The target is an ArsR/SmtB family transcription factor from Thiomicrorhabdus.

Target sequence: MSELQQSAQFFKALSEPVRLRILNLLLHSDAEICVCALIEALDIPQSVISRHLAYLRKAELVQARREGVWMHYSLHAQMPTMYRSVLAEFKRGSLSEPQLKADFDKIGCVLCVSA

Starting binder sequence: GALEAARQAFRRVMRAGPKDAPRRFRELKRAVRRLEREARRTGDPELARAYERKANNYRMMIRQYEQQ

Computed backbone of the complex, before any changes:
């Protein structure tokens, strides 16, 4: 696959609101996020989230680790520098967008249940 | 309410180790039944849809656990 085709695939992966919502949560996290936490925070049908996670995984933007019945997702460890730069710029401004801010606040509540 | 109780039961499932998991999933199933009843009783269509979506997601996770 040529560099031009890879870049086109990358930008196509970013052109979907659900995928941007997923990436926003992963970009703001220092750790893996269980698919169960993603589903709870995004509050959309599980099948829809699973399809978009598969898309992001095929595009090599995220990676998955299985632990029993739970899948854990994180940003792909080896991304081209250009991809990282674009995602960093998206992250820098993302929480000014109401839906992305709401998702971020929700996942904080989901992950912070400790007592 | 029913939504908050279901969310709390789900969080306990997320934290459960293997020994506690069966009990926590049973608690989640009960909370989901309560949530489904509330979805049928509410007069607000948007609220009913939100409750149903949560209940459906939780039921799919319960099904995955029971089938392993």
């Amino acid at each position: 696959m040529s560099e031009l085709q890879q870049s086109a695939q990358f930008f196509k992966a970013l052109s979907e609101p659900v995928r941007l919502r997923i990436l926003n949560l992963l970009l703001h996290s220092d750790a893996e996020i269980c698919v169960c936490a993603l589903i709870e925070a995004l509050d959309i049908p599980q099948s829809v989230i699973s399809r978009h996670l598969a898309y992001l995984r095929k595009a090599e933007l995220v990676q998955a680790r299985r632990e029993g019945v739970w899948m854990h997702y994180s940003l792909h460890a080896q991304m081209p520098t250009m991809y990282r730069s674009v995602l960093a710029e998206f992250k820098r401004g993302s929480l000014s967008e109401p839906q992305l801010k709401a998702d971020f606040d929700k996942i904080g509540c989901v992950l912070c249940v400790s007592a | 309410g029913a939504l908050e109780a279901a969310r709390q039961a789900f969080r306990r499932v997320m934290r459960a180790g293997p020994k506690d998991a069966p009990r926590r999933f049973r608690e989640l199933k009960r909370a989901v039944r309560r949530l489904e009843r509330e979805a049928r009783r509410t007069g607000d269509p948007e609220l009913a849809r939100a409750y149903e979506r949560k209940a459906n997601n939780y039921r799919m996770m319960i099904r995955q656990y029971e089938q392993q």

Every structure and binding outcome described here is a computational prediction, not a measurement.

The first trial makes the mutation R53M in the binder's third helix, and computed binding goes up. Arg53 forms a salt bridge with the target's Asp43, hydrogen-bonds to its backbone and lies against Ile44. Methionine gives up the polar bonds but stays against both residues and also reaches Pro45. Although binder Arg11 and Arg15 each lose an interaction with target Val113, nonpolar coverage of the Asp43 to Pro45 loop seems to be worth the trade. This design becomes the running best.

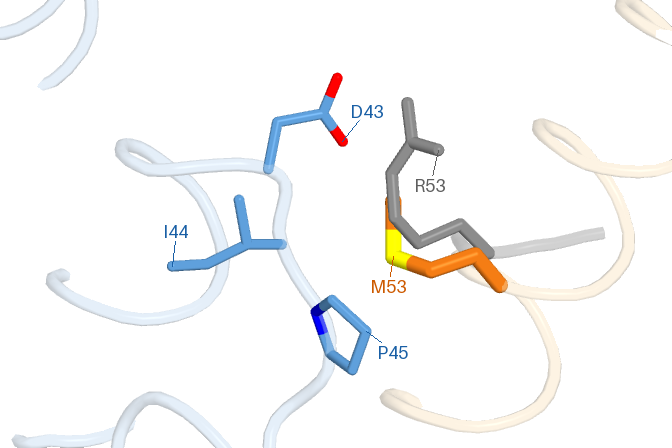
R53M beside target Asp43, Ile44 and Pro45, with the old side chain in gray, the new one in orange and target residues in blue. Each close-up shows one of several predicted models, with close polar atoms joined by dashes; the text counts only contacts that most of the models share.

Trial 2 combines N57Y and M61F, also in the third helix, and the binder is predicted to bind far more weakly. Asn57 hydrogen-bonds to the backbone of target Ile44 and Gln46, while Met61 rests on Cys36 and Trp70. The variant has no reliable placement on the target. Two aromatic rings may be too bulky here, though either could be responsible, and both are dropped.

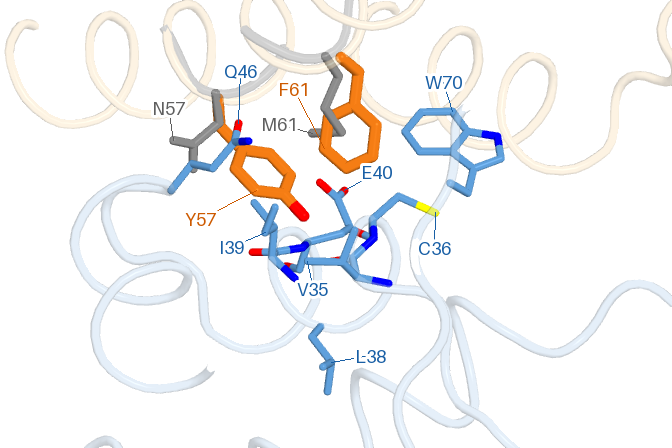
N57Y and M61F overlaid on the earlier design's pose, near target Cys36, Ile39, Gln46 and Trp70.

With K54L and M60I in trial 3, computed binding falls steeply. Binder Lys54 forms salt bridges with target Glu40 and Asp43, despite the like charge of Lys106 nearby, and Met60 lies against Gln46. No dependable complex emerges for the variant. Losing the charge pairing is a plausible cause, but isoleucine's branched side chain may also suit the helix poorly. The running best stands.

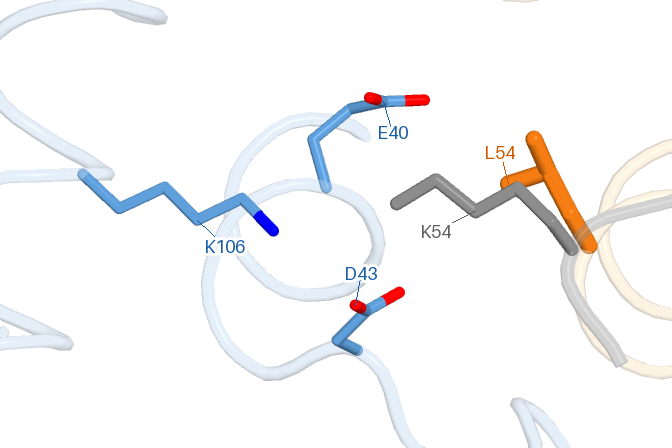
K54L with target Glu40, Asp43 and Lys106.

Trial 4 pairs F25Y in the second helix with M60L, and computed binding is essentially unchanged. Phe25 sits against target Trp70, whereas tyrosine only grazes it and Val69. Leu60 meets Gln46 as methionine does, suggesting that position 60 has some latitude. Neither mutation is kept.

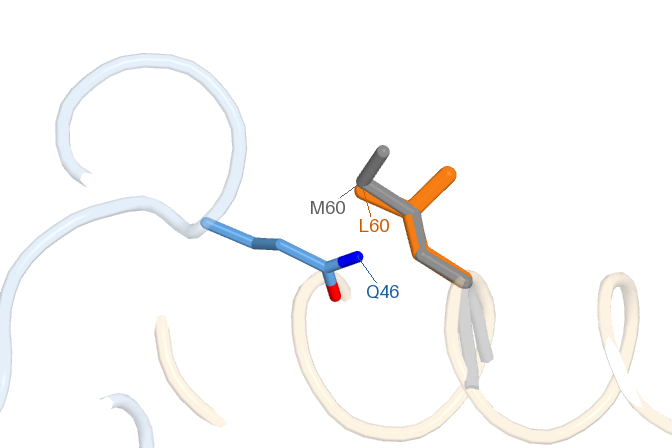
M60L next to target Gln46.

Y58Q, in trial 5, is predicted to destabilize the complex. The binder's Tyr58 both leans on target Glu40 and hydrogen-bonds to it, and with glutamine the binding pose becomes uncertain. Glutamine can donate a hydrogen bond too, but probably cannot match the reach and broad surface of the rigid ring. Tyr58 stays.

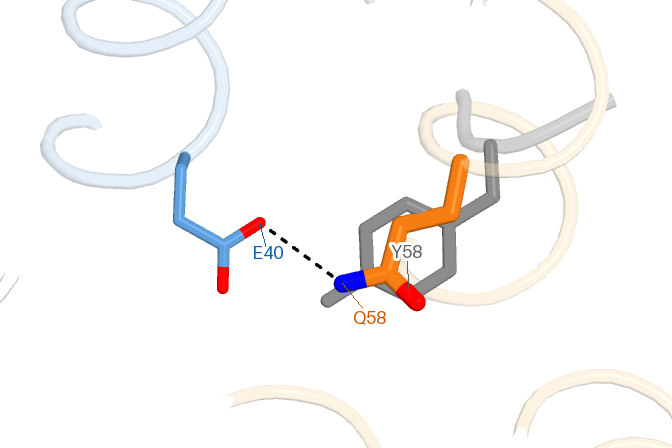
Y58Q with target Glu40.

Trial 6 introduces F10M in the first helix, and the binder is predicted to bind more tightly. Phe10 contacts target Cys36 and Glu40; methionine keeps Glu40 and trades Cys36 for Trp70. Elsewhere, binder Val13 settles against Trp70 and Tyr65 against Val69. A flexible, slimmer side chain may let the binder close in on this hydrophobic patch. Met10 joins the running best.

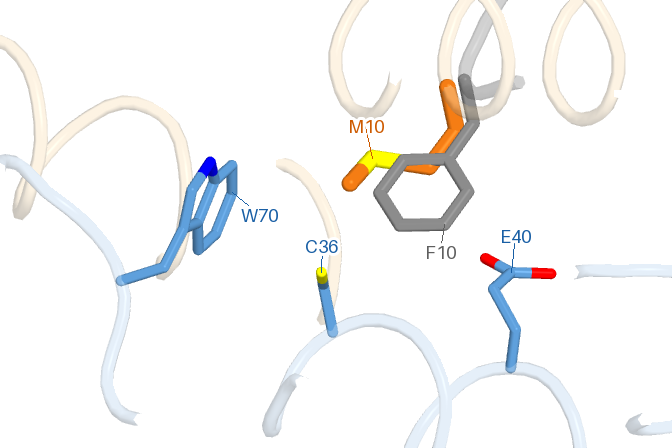
F10M among target Cys36, Glu40 and Trp70.

In trial 7, N57Q sends computed binding sharply down. Besides bonding to the target backbone at Ile44 and Gln46, Asn57 nestles against Ile39, Pro45 and Gln46. Glutamine offers the same amide on a chain one carbon longer, yet the variant finds no convincing pose. Backbone groups have little freedom to move toward a partner, so the inference is that this site needs asparagine's exact length. The mutation is discarded.

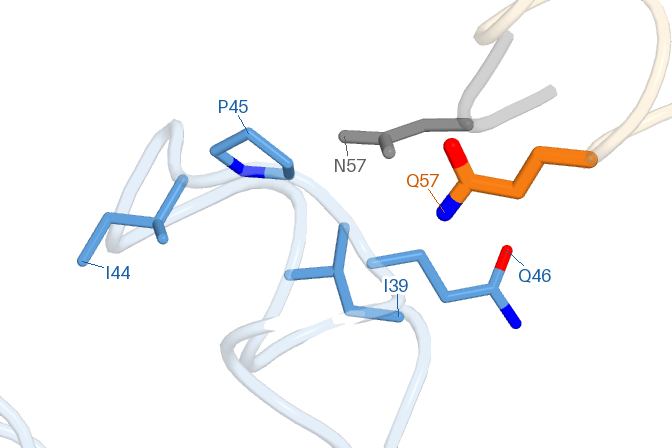
N57Q with target Ile39, Ile44, Pro45 and Gln46.

Trial 8 tests M53L with Q64L, a pair predicted to weaken binding. Leu53 touches the same target residues as methionine, Asp43, Ile44 and Pro45, while position 64 goes from brushing Gln46 to brushing Val69. The losses appear elsewhere: binder Asn57 slips off Pro45 and Gln46, and Tyr65 off Val69. The third helix may sit slightly differently, though which leucine is responsible is unclear. Neither is retained.

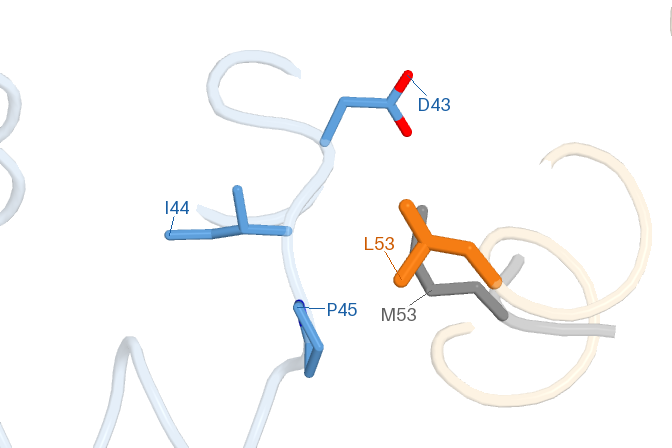
M53L beside target Asp43, Ile44 and Pro45.

Computed binding goes down with M10W in trial 9. Tryptophan keeps methionine's contacts with target Glu40 and Trp70 and adds Cys36. However, binder Tyr58 no longer rests against Glu40, and Met61 loses Cys36 and Ile39. The large ring seems to gain its contact at its neighbors' expense, which fits methionine also outperforming phenylalanine here. The running best keeps Met10.

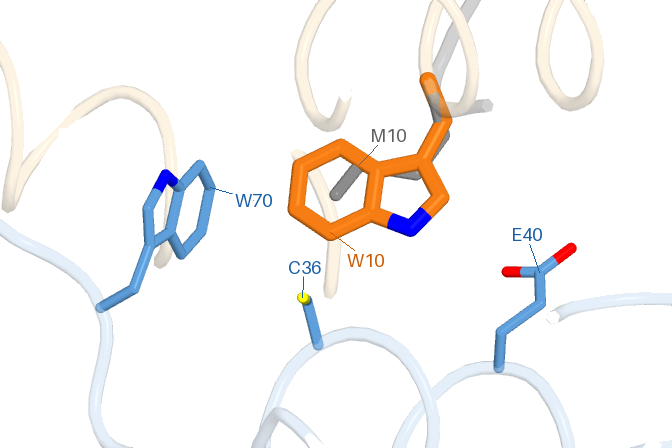
M10W among target Cys36, Glu40 and Trp70.

Trial 10 brings together N57F and Y58S, and is predicted to destabilize the complex severely. Phenylalanine cannot make Asn57's hydrogen bonds to the target backbone, and serine is probably too short to stand in for Tyr58 at Glu40. The variant cannot be placed with confidence. Their shares of the loss are unknown, but both positions have already proved sensitive alone, and both mutations are rejected.

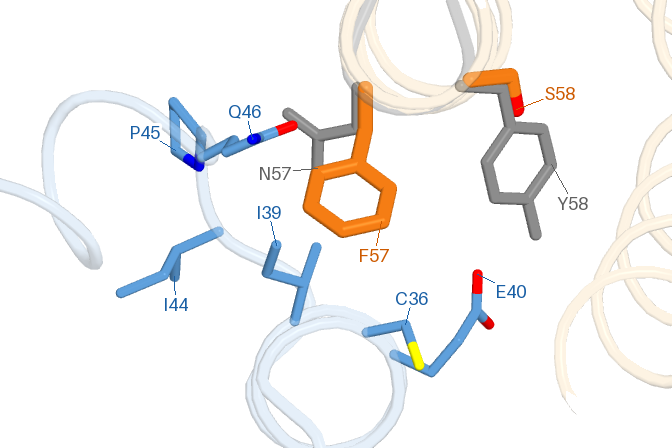
N57F and Y58S overlaid on the earlier design's pose, near target Ile39, Glu40, Ile44, Pro45 and Gln46.

A21L and M60Q, in trial 11, are predicted to stabilize the complex. Ala21, in the binder's second helix, has no consistent contact with the target, while leucine just reaches Val69 and Trp70. Gln60 lies against Gln46 as methionine does, offering a polar group to a polar neighbor. The new contacts are faint and binder Met61 loses Trp70, so the contacts do not clearly explain the gain. Both mutations enter the running best.

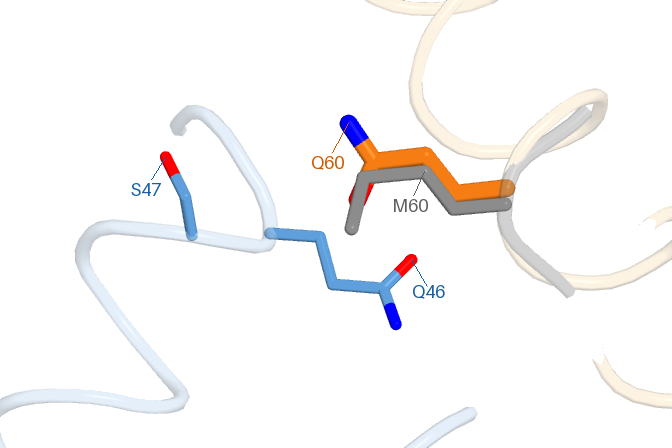
M60Q near target Gln46 and Ser47.

Trial 12 applies Q60S and M61Q, and computed binding rises. Serine withdraws to a light touch on target Gln46, while Gln61 preserves methionine's contacts with Cys36 and Ile39. Binder Met14, in the first helix, gains contact with Ala37. Glutamine is close to methionine in length, which may let it fill the same space, and close contact at position 60 appears dispensable. The two are carried forward together, with no way to divide the credit.

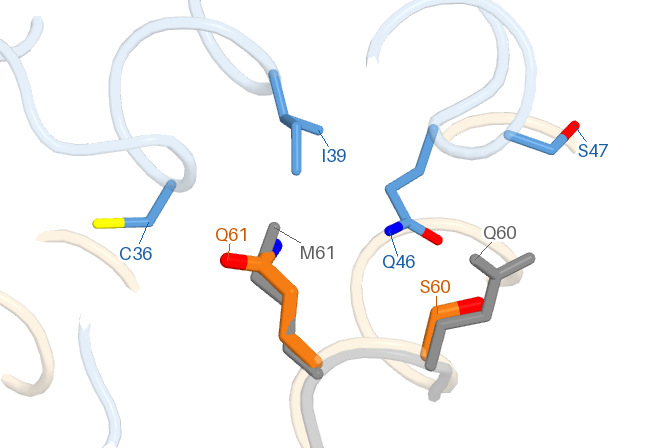
M61Q and Q60S with target Cys36, Ile39, Gln46 and Ser47.

In trial 13, R7Y and Q68Y give a binder predicted to bind more tightly. Arg7, in the first helix, only skims target Glu40, whereas tyrosine lies against it. At the binder's C-terminus, Tyr68 keeps glutamine's contact with Val69 and extends to Gly68 of the target. Flat rings plausibly cover more surface at these edges of the interface, though neither is tested alone. Both become part of the running best.

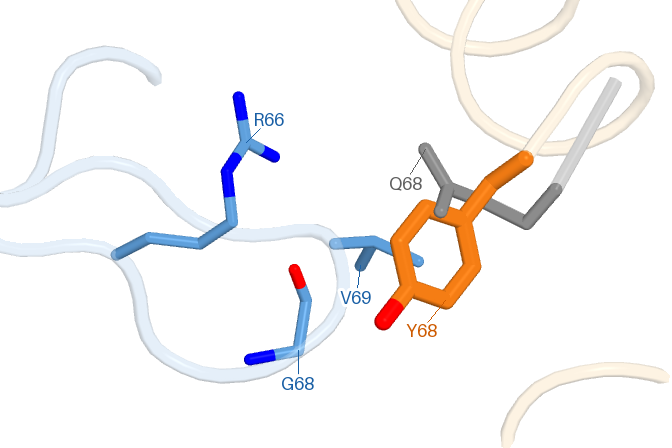
Q68Y near target Arg66, Gly68 and Val69.

Trial 14 makes V13S in the first helix, and computed binding drops heavily. Val13 supplies a small hydrophobic surface against the ring of target Trp70. Serine is smaller and polar, and the variant lacks a trustworthy pose. This modest-looking nonpolar contact seems to matter a great deal, so valine remains.

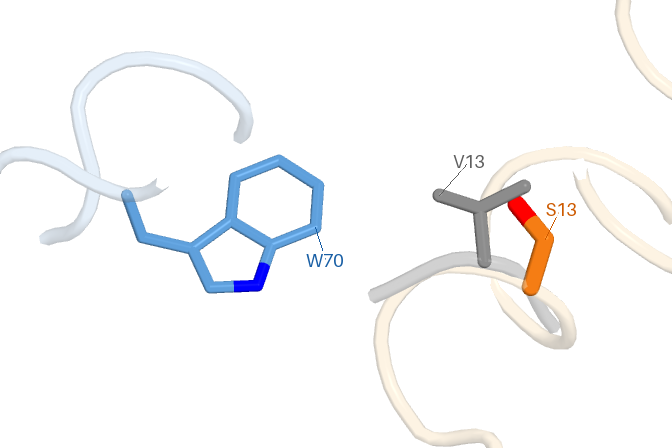
V13S overlaid on the earlier design's pose, with target Trp70.

K54W and Y68I, in trial 15, are predicted to make binding much weaker. Tryptophan removes Lys54's salt bridges to target Glu40 and Asp43, and isoleucine removes the ring that covers target Gly68 and Val69. No well-defined complex results. As in trial 3, an uncharged residue at position 54 accompanies a large loss, which implicates the lysine without isolating it. The running best is unchanged.

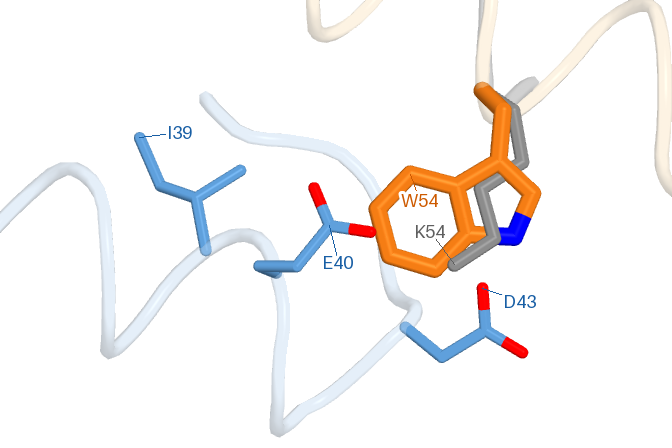
K54W overlaid on the earlier design's pose, near target Ile39, Glu40 and Asp43.

Trial 16 makes R15S in the first helix and is predicted to destabilize the complex greatly. Arg15 lies along Val113 near the target's C-terminus, which serine hardly reaches. Binder Met10 gains Cys36 and Gln61 gains a hydrogen bond to Gln46, but Gln61 leaves Cys36 and Ile39, and Asn57 no longer nestles against Gln46. The long arginine may help hold the whole binder in register, and it stays.

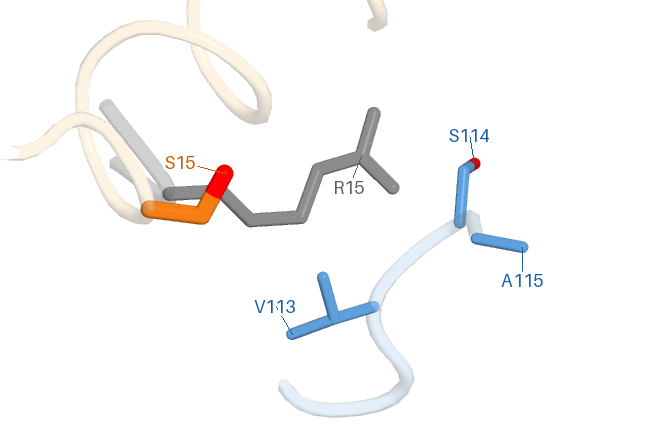
R15S beside target Val113, Ser114 and Ala115.

The best design overall is the one from trial 13. It differs from the start by R7Y, F10M, A21L, R53M, M60S, M61Q and Q68Y, has a confidently modelled interface, and is predicted to bind far more tightly.

Final binder sequence: GALEAAYQAMRRVMRAGPKDLPRRFRELKRAVRRLEREARRTGDPELARAYEMKANNYRSQIRQYEQY

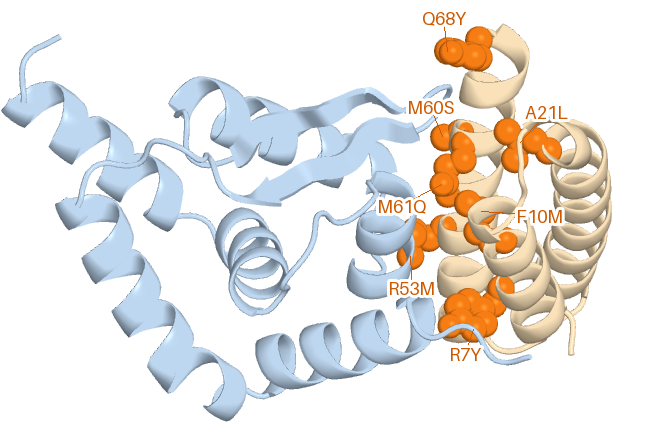
The final complex, with the target in pale blue, the binder in pale orange and side chains that differ from the start as orange spheres.

For this target, the predictions favor a precise polar core on the binder's third helix. Position 57 calls for asparagine, to bond with the target backbone at Ile44 and Gln46, and position 58 for tyrosine against Glu40. Position 54 appears to need a positive charge for Glu40 and Asp43. Beside these, methionine at 53 suits the Asp43 to Pro45 loop, and glutamine at 61 fits against Cys36 and Ile39.

Around that core, the predictions favor well-sized nonpolar contacts. Binder Met10, Val13 and Phe25 gather on target Trp70, and Met14 covers Cys36 and Ala37. The long side chains of binder Arg11 and Arg15 hold the target's tail, through the Cys112 backbone and Val113 respectively. Tyrosines at binder positions 7 and 68 are favored as a pair, while position 60 can be small and polar.

The changes to avoid, by these predictions, are lengthening or enlarging Asn57, replacing Tyr58 with a smaller polar residue, putting a bulky ring at position 10, shrinking Val13 or Arg15 to serine and, probably, removing the charge of Lys54.